# Substitutions in an antibody Fv modelled against DNA-binding protein HRm

The starting design is an antibody Fv that lies across a helix of DNA-binding protein HRm from Rhizobium meliloti and reaches the adjoining loop and strands. All structures and binding outcomes described here come from computation, not measurement.

Target sequence: MNKNELVAAVADKAGLSKADASSAVDAVFETIQGELKNGGDIRLVGFGNFSVSRREASKGRNPSTGAEVDIPARNVPKFTAGKGLKDAVN

Starting design: VH: QVQLVQSGAEVKKPGASVKVSCKASGYTFTRHPINWMRQAPGQGLEWMGWIQPRKGWPTYADKFQGRVTFTLDTSISTAYMELSRLRSDDTAVYYCAREGTFFNYAFDYWGQGTLVTVSS VL: DVVMTQSPLSLPVTLGQPASISCRSSQSTLTFTGNNLLHWYLQKPGQSPQLLIYLASKRASGVPDRFSGSGSGTDFTLKISRVEAEDVGVYYCMQNLLVPYTFGQGTKLEIK

Structure prediction before any mutation:
Amino acid sequence: MNKNELVAAVADKAGLSKADASSAVDAVFETIQGELKNGGDIRLVGFGNFSVSRREASKGRNPSTGAEVDIPARNVPKFTAGKGLKDAVN
Amino acid sequence: QVQLVQSGAEVKKPGASVKVSCKASGYTFTRHPINWMRQAPGQGLEWMGWIQPRKGWPTYADKFQGRVTFTLDTSISTAYMELSRLRSDDTAVYYCAREGTFFNYAFDYWGQGTLVTVSS
Amino acid sequence: DVVMTQSPLSLPVTLGQPASISCRSSQSTLTFTGNNLLHWYLQKPGQSPQLLIYLASKRASGVPDRFSGSGSGTDFTLKISRVEAEDVGVYYCMQNLLVPYTFGQGTKLEIK
């Protein structure tokens, strides 16, 4: 299922036009992205949690030269499924 | 009124470090990322990175990785940029800017700029 | 890195005449929701940059309606319908979809 198919399914289930469903779906993802960018979480009880974690700086090797290189720290967005969602697929 | 007020101009020798402050007022500091830019004399704008204020986690442009540090003091709504091992081509005006909310994403308010001159 | 290319780099304009500035990105600025993370700033002489246009086409608060932005994907245009003396300065486009965030080279607008 791609985004257009998701929008169509939402429109059908919610009794919305495809235009209104598309706007709502886009707004959901934009709101999640914006909250994560600002360092917040989205907690959907029974479904899961969208969050950001920090991968710490580390050391690696340049495969061409063997020289040690620094790998910078970075922010990693993640989704952690809640019990309800885990149970639903099992 | 949203304001970003930066610390004053600095003159440094090569090899030194500089720390520029950016004090924010008129909004909830923890709701808006702070971006840092610089502009060499007569040149364009160059993005240096950003810091998200809720957790204080910086992201640096690769060019500055290892020389720049972004920090915060949320108790006084202030962001800091420190650049180390200065060289003459680090002479520039340094700007902080607030990033708008998810409907905007642009840099909607800028500090007045801080001139850093690196000379021997 | 996403390269932002502005044209022209120097733009002398007669007062009261229209002006047009082009910005091209080496990669699309579109999010998956169809927003262009492409913004325009004006730096007046001796001042900090100020936001003019965000998301390709939306005017920032207090920006006169003689300023308009258009375009999508990789090609963008800033237009000034009638240039006034206060419009003098350097215009920058910027993308912030992909790190590092990058600016165009700037377009210096002058009254001739």

Numbering is sequential along each chain. Target Lys37, near the end of the helix, is surrounded by heavy-chain Pro33, Trp50 and Glu99 and light-chain Tyr101. On one side, CDR-H2 covers the loop at target Gly39 and Gly40 and lays heavy-chain Trp57 against the strands. On the other, CDR-L1 meets target Lys3, Asp26, Phe29 and Glu30. Each mutant is compared with the parent sequence, meaning the best design up to that point.

1. Heavy-chain tyrosine 105 to histidine, with light-chain phenylalanine 32 to tyrosine, scores level with the parent sequence. In CDR-L1, Tyr32 keeps the backbone hydrogen bond to target Lys3 and the contact with target Phe29, so its hydroxyl appears to add little. Position 105 in CDR-H3 only grazes the target with either residue.

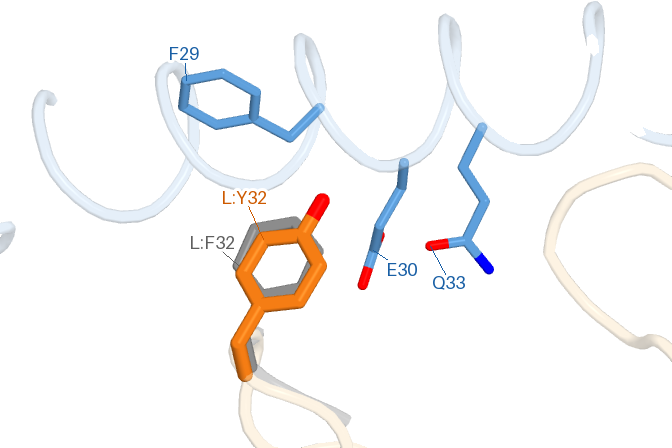
Light-chain phenylalanine 32 (gray) to tyrosine (orange), with target Phe29, Glu30 and Gln33 in blue. Here and below, any dashes link polar atoms that lie close in one sampled model; the text goes by what most predictions agree on, which may be fewer bonds.

2. Heavy-chain proline 33 to leucine, with heavy-chain glutamine 52 to valine, gives a better predicted binder. In CDR-H1, Pro33 rests against target Lys37, whereas Leu33 reaches target Asn38 as well. In CDR-H2, Val52 settles against the same asparagine, which Gln52 only brushes. A closer nonpolar fit around the end of the helix may explain the gain, though neither substitution can be credited alone. Both are carried forward.

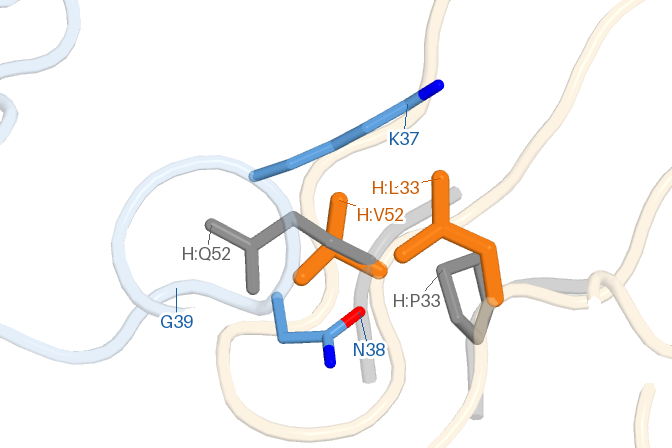
Heavy-chain proline 33 to leucine and glutamine 52 to valine, with target Lys37, Asn38 and Gly39.

3. Heavy-chain phenylalanine 102 to serine, with light-chain leucine 30 to valine, leaves the modelled interaction about as strong. The CDR-H3 ring lies against target Gly34 and Glu35, while serine merely skims target Glu30, suggesting that the ring is dispensable. Light-chain position 30 has no consistent contact before or after.

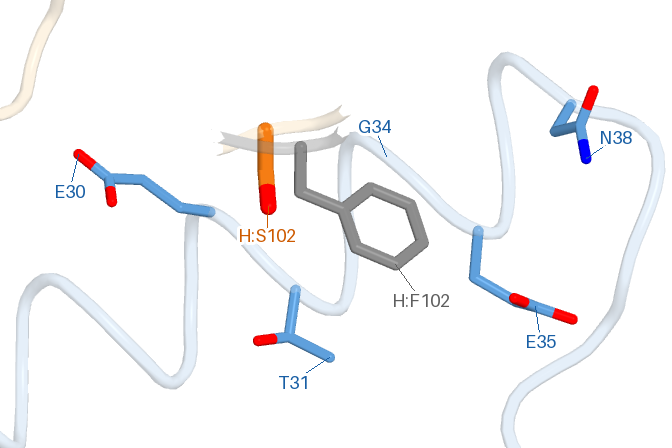
Heavy-chain phenylalanine 102 to serine, near target Glu30, Gly34 and Glu35.

4. Heavy-chain arginine 54 to lysine makes no clear difference to the score. This CDR-H2 arginine forms a salt bridge with target Glu35 and touches target Gly40; lysine keeps the charge but hardly engages either. The bridge may be worth little, or new contacts from heavy-chain Thr101 to target Gly34 and Asn38 may compensate.

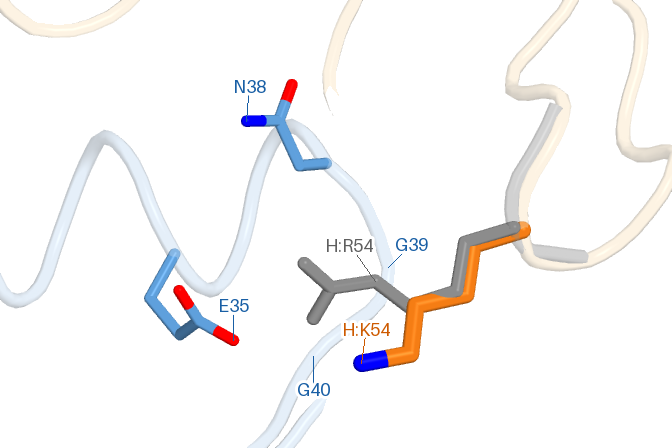
Heavy-chain arginine 54 to lysine, with target Glu35, Asn38, Gly39 and Gly40.

5. Heavy-chain threonine 101 to alanine is equivalent by the score. Neither residue makes a lasting target contact from this CDR-H3 position in the two models, so the smaller side chain seems to have little to lose.

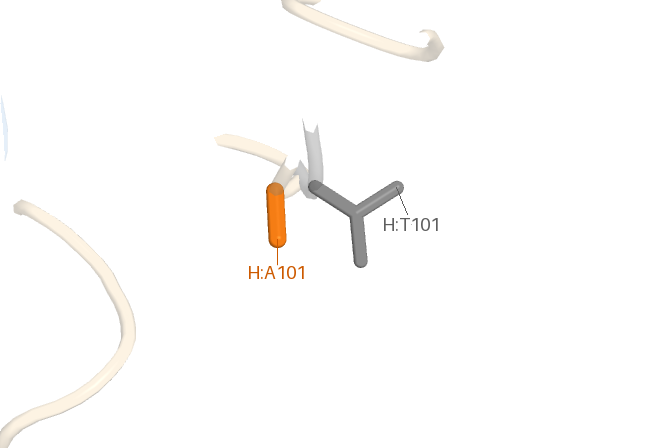
Heavy-chain threonine 101 to alanine, with no target residue near enough to show.

6. With light-chain threonine 33 to asparagine, the mutant is about as likely to bind, by the model. Both residues touch target Asp26 and hydrogen-bond to target Glu30. Asparagine adds a hydrogen bond to target Lys3, but light-chain Phe32 loses its own, plausibly an even exchange.

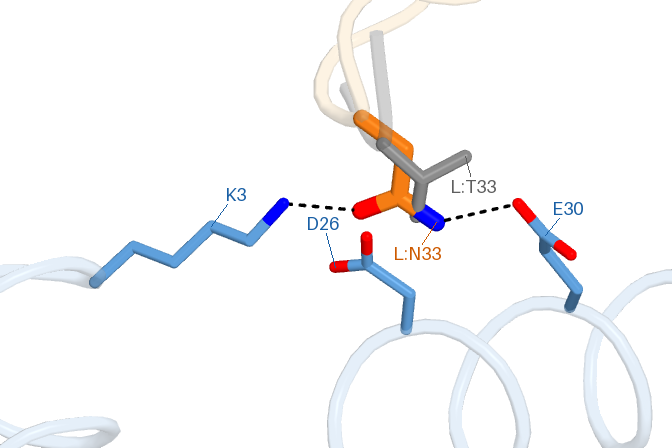
Light-chain threonine 33 to asparagine, with target Lys3, Asp26 and Glu30.

7. Heavy-chain arginine 54 to phenylalanine scores alongside the parent sequence. The ring lies over target Gly39 and Gly40, and heavy-chain Arg31 takes over the salt bridge to target Glu35. Together with the lysine mutant, this suggests that the position does not require arginine.

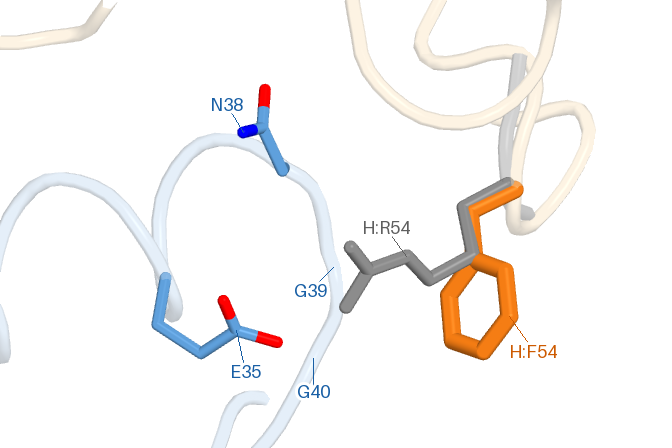
Heavy-chain arginine 54 to phenylalanine, near target Glu35, Gly39 and Gly40.

8. On changing light-chain asparagine 35 to lysine, the modelled interaction gets stronger. The neutral CDR-L1 amide offers target Glu30 a hydrogen bond, whereas lysine lies along the glutamate and forms a salt bridge. Charge pairing is the likely reason, perhaps helped by heavy-chain Thr101 settling against target Gly34 and Asn38. The lysine joins the parent sequence.

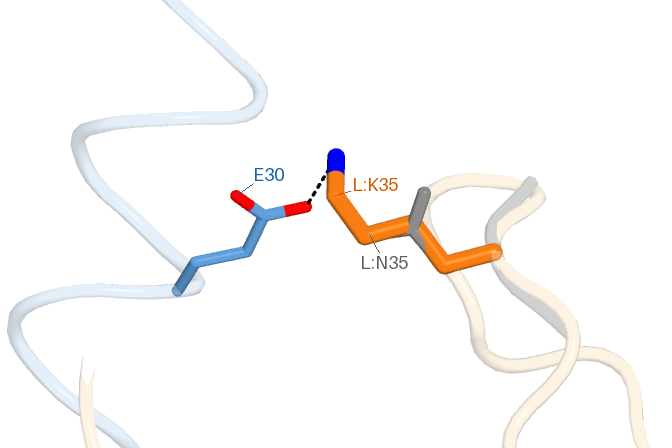
Light-chain asparagine 35 to lysine, with target Glu30.

9. Heavy-chain asparagine 104 to leucine yields a comparable predicted binder. This CDR-H3 position has no stable contact with the target in either form, so the added hydrophobic surface presumably finds no partner.

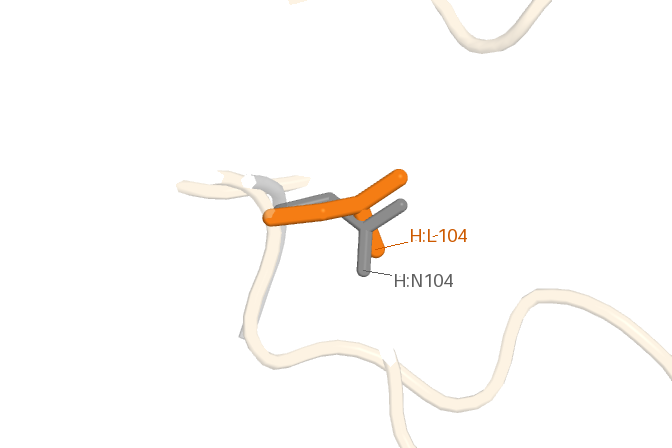
Heavy-chain asparagine 104 to leucine, with no target residue within drawing range.

10. Heavy-chain threonine 101 to proline, with heavy-chain phenylalanine 102 to valine, leaves the score essentially unchanged. In the current parent sequence, Thr101 touches target Gly34 and hydrogen-bonds to target Asn38; proline does neither. Val102 stays on the helix, keeping target Gly34 and trading target Thr31 and Glu35 for Glu30. A new backbone hydrogen bond from heavy-chain Thr30 to target Asn38 may offset the losses.

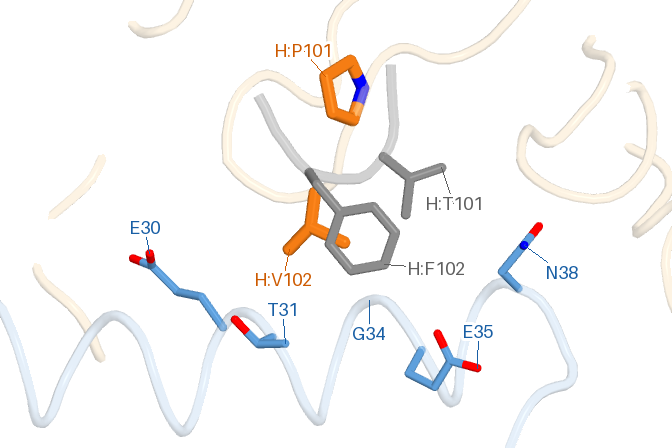
Heavy-chain threonine 101 to proline and phenylalanine 102 to valine, near target Glu30, Gly34 and Asn38.

11. Heavy-chain tryptophan 57 to glutamine, with light-chain phenylalanine 32 to aspartate, scores far below the parent sequence. The tryptophan covers target Val52, Arg54 and Asn75, and the phenylalanine meets target Lys3 and Phe29. The mutant cannot be placed reliably on the target, so its contacts are unknown. Removing aromatic support from both flanks is a plausible cause, but the two effects cannot be separated.

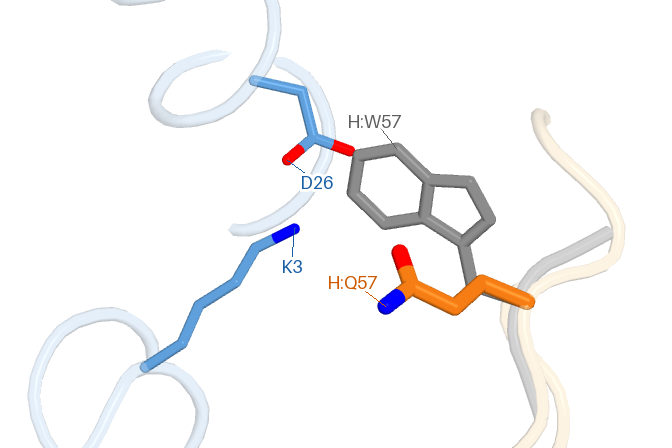
Heavy-chain tryptophan 57 to glutamine, with the parent binder superposed on the mutant pose and target Lys3 and Asp26 shown.

12. Heavy-chain proline 58 to tryptophan is neutral by the score. Both residues hydrogen-bond to target Arg54 through their backbone, which probably explains why so different a side chain is tolerated in CDR-H2.

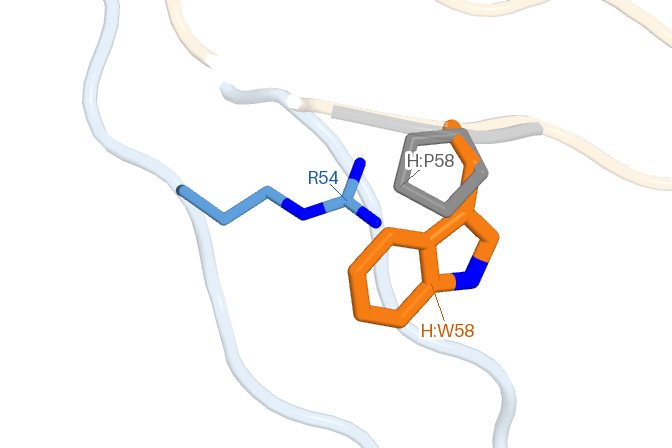
Heavy-chain proline 58 to tryptophan, with target Arg54.

13. Heavy-chain phenylalanine 102 to serine, now with light-chain leucine 98 to lysine, is about as likely to bind as the parent sequence, by the model. Serine again gives up the ring's contacts along the target helix without evident cost. Light-chain position 98, in CDR-L3, holds no regular contact as either residue.

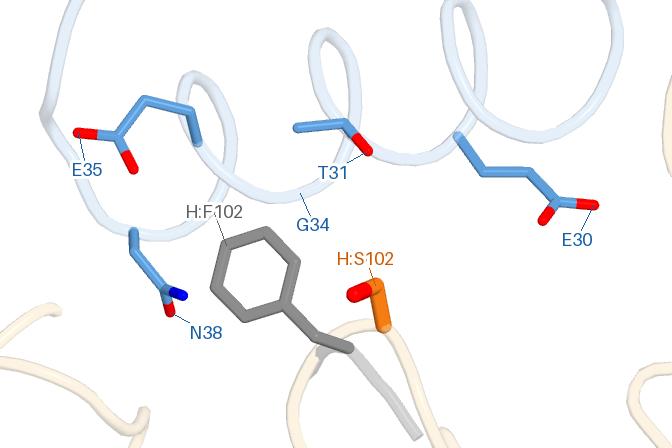
Heavy-chain phenylalanine 102 to serine, near target Glu30, Thr31, Gly34 and Glu35.

14. Heavy-chain valine 52 to leucine, with light-chain phenylalanine 32 to tryptophan, makes a poorer predicted binder. Leucine touches target Asn38 as valine does. Tryptophan keeps target Phe29 and gains a hydrogen bond to target Gln33, but loses both the backbone bond and the close contact with target Lys3. Either larger side chain may fit less well, and the pair does not reveal which.

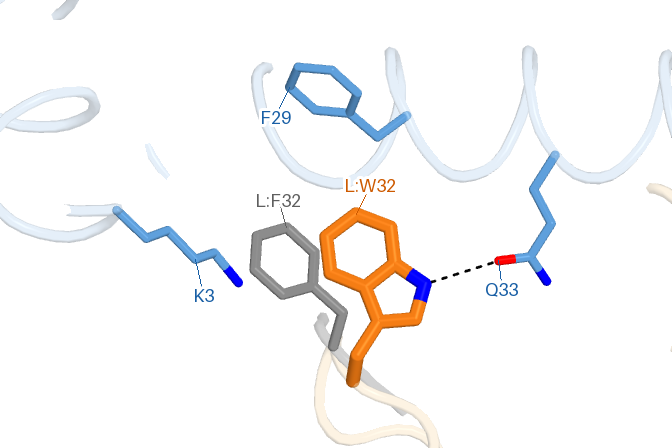
Light-chain phenylalanine 32 to tryptophan, with target Lys3, Phe29 and Gln33.

15. Heavy-chain tryptophan 57 to glutamate is inferior by the score. Glutamate gains a salt bridge to target Arg54 and a hydrogen bond to target Asn75, but no longer covers target Val52. Nearby, heavy-chain Trp50 leaves target Lys37, and heavy-chain Lys55 and Pro58 lose their hydrogen bonds to the target. The broad indole ring seems to seat CDR-H2 in a way that these polar contacts cannot replace.

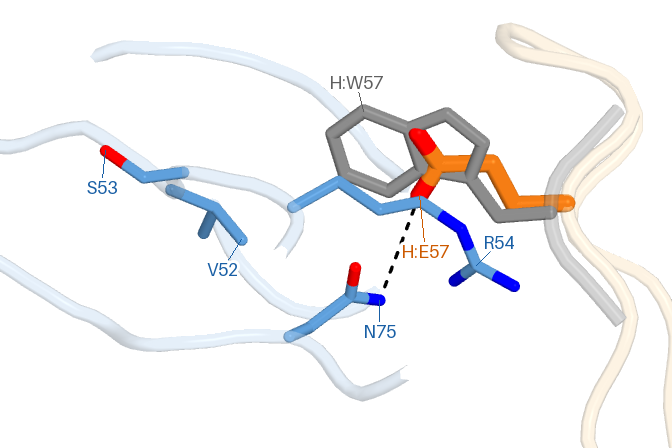
Heavy-chain tryptophan 57 to glutamate, with target Val52, Ser53, Arg54 and Asn75.

16. After light-chain threonine 33 to tyrosine, predicted binding is much the same. Tyrosine stays against target Asp26 and Glu30 but lacks threonine's hydrogen bond to the glutamate. Heavy-chain Tyr105 supplies one instead, which may balance the change.

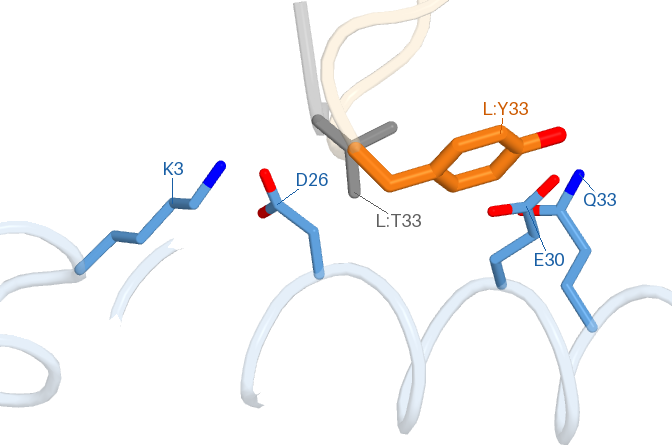
Light-chain threonine 33 to tyrosine, with target Lys3, Asp26, Glu30 and Gln33.

17. With heavy-chain glutamate 99 to tryptophan, the modelled interaction gets weaker. The CDR-H3 ring touches target Lys37 but cannot replace the salt bridge, and heavy-chain Trp50 and Thr101 lose contacts with the helix. Enclosing the lysine without a countercharge is probably unfavorable, and the added bulk may disturb its surroundings.

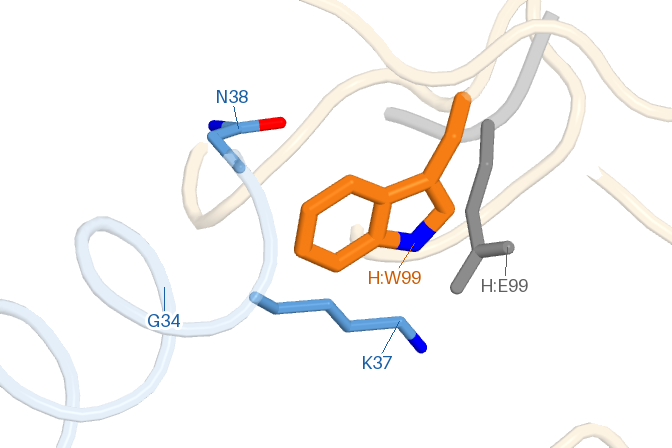
Heavy-chain glutamate 99 to tryptophan, with target Gly34, Lys37 and Asn38.

18. Heavy-chain threonine 101 to valine scores slightly above the parent sequence. Replacing the hydroxyl with a methyl removes a hydrogen bond to target Asn38, but valine still touches target Gly34 and Asn38 and now reaches target Lys37. The backbone bond to that asparagine shifts from heavy-chain Arg31 to Thr30. Since alanine, and proline in a paired mutant, are neutral here, the hydroxyl seems expendable and the extra nonpolar contact modestly useful. The valine is kept.

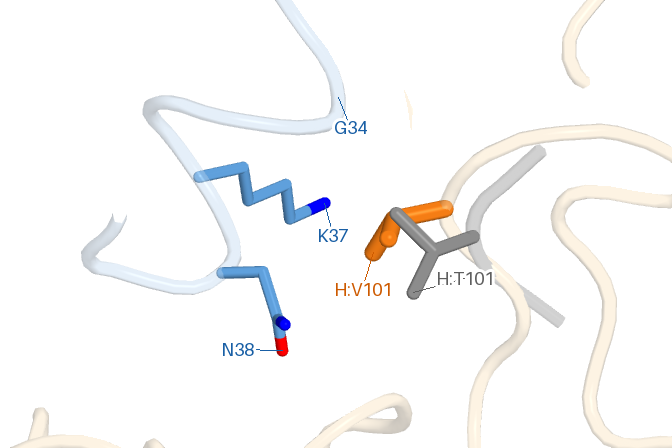
Heavy-chain threonine 101 to valine, with target Gly34, Lys37 and Asn38.

Mutant 18 is the best design overall, carrying heavy-chain Leu33, Val52 and Val101 and light-chain Lys35. It is a far better predicted binder than the starting design, and its interface is modelled with confidence.

Final design: VH: QVQLVQSGAEVKKPGASVKVSCKASGYTFTRHLINWMRQAPGQGLEWMGWIVPRKGWPTYADKFQGRVTFTLDTSISTAYMELSRLRSDDTAVYYCAREGVFFNYAFDYWGQGTLVTVSS VL: DVVMTQSPLSLPVTLGQPASISCRSSQSTLTFTGKNLLHWYLQKPGQSPQLLIYLASKRASGVPDRFSGSGSGTDFTLKISRVEAEDVGVYYCMQNLLVPYTFGQGTKLEIK

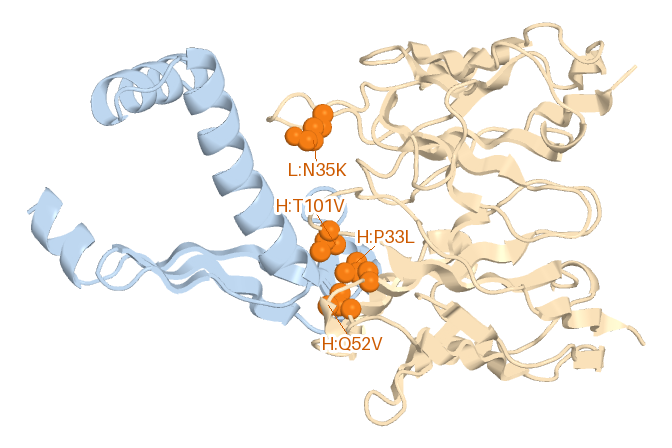
The final complex, with the target in pale blue, the binder in pale orange and side chains that differ from the start as orange spheres.

The predictions favor a binder that matches two charges on the target helix: an acid at heavy-chain 99 for target Lys37, and a lysine at light-chain 35 for target Glu30. Around target Gly34, Lys37 and Asn38 they favor modest aliphatic side chains, namely heavy-chain Leu33 and Val52 as a pair and, slightly, Val101. Heavy-chain Trp50 and light-chain Tyr101 complete the site for target Lys37, though neither is varied.

On the flanks, the predictions favor tryptophan at heavy-chain 57 against the target strands, and phenylalanine or tyrosine at light-chain 32 against target Phe29. Heavy-chain positions 54, 58, 102 and 104 and light-chain position 33 tolerate the replacements tried, without predicted gain. The changes to avoid are trading heavy-chain Trp57 for a smaller polar residue, even one that makes a salt bridge, replacing heavy-chain Glu99 with neutral bulk, and enlarging heavy-chain 52 and light-chain 32 together.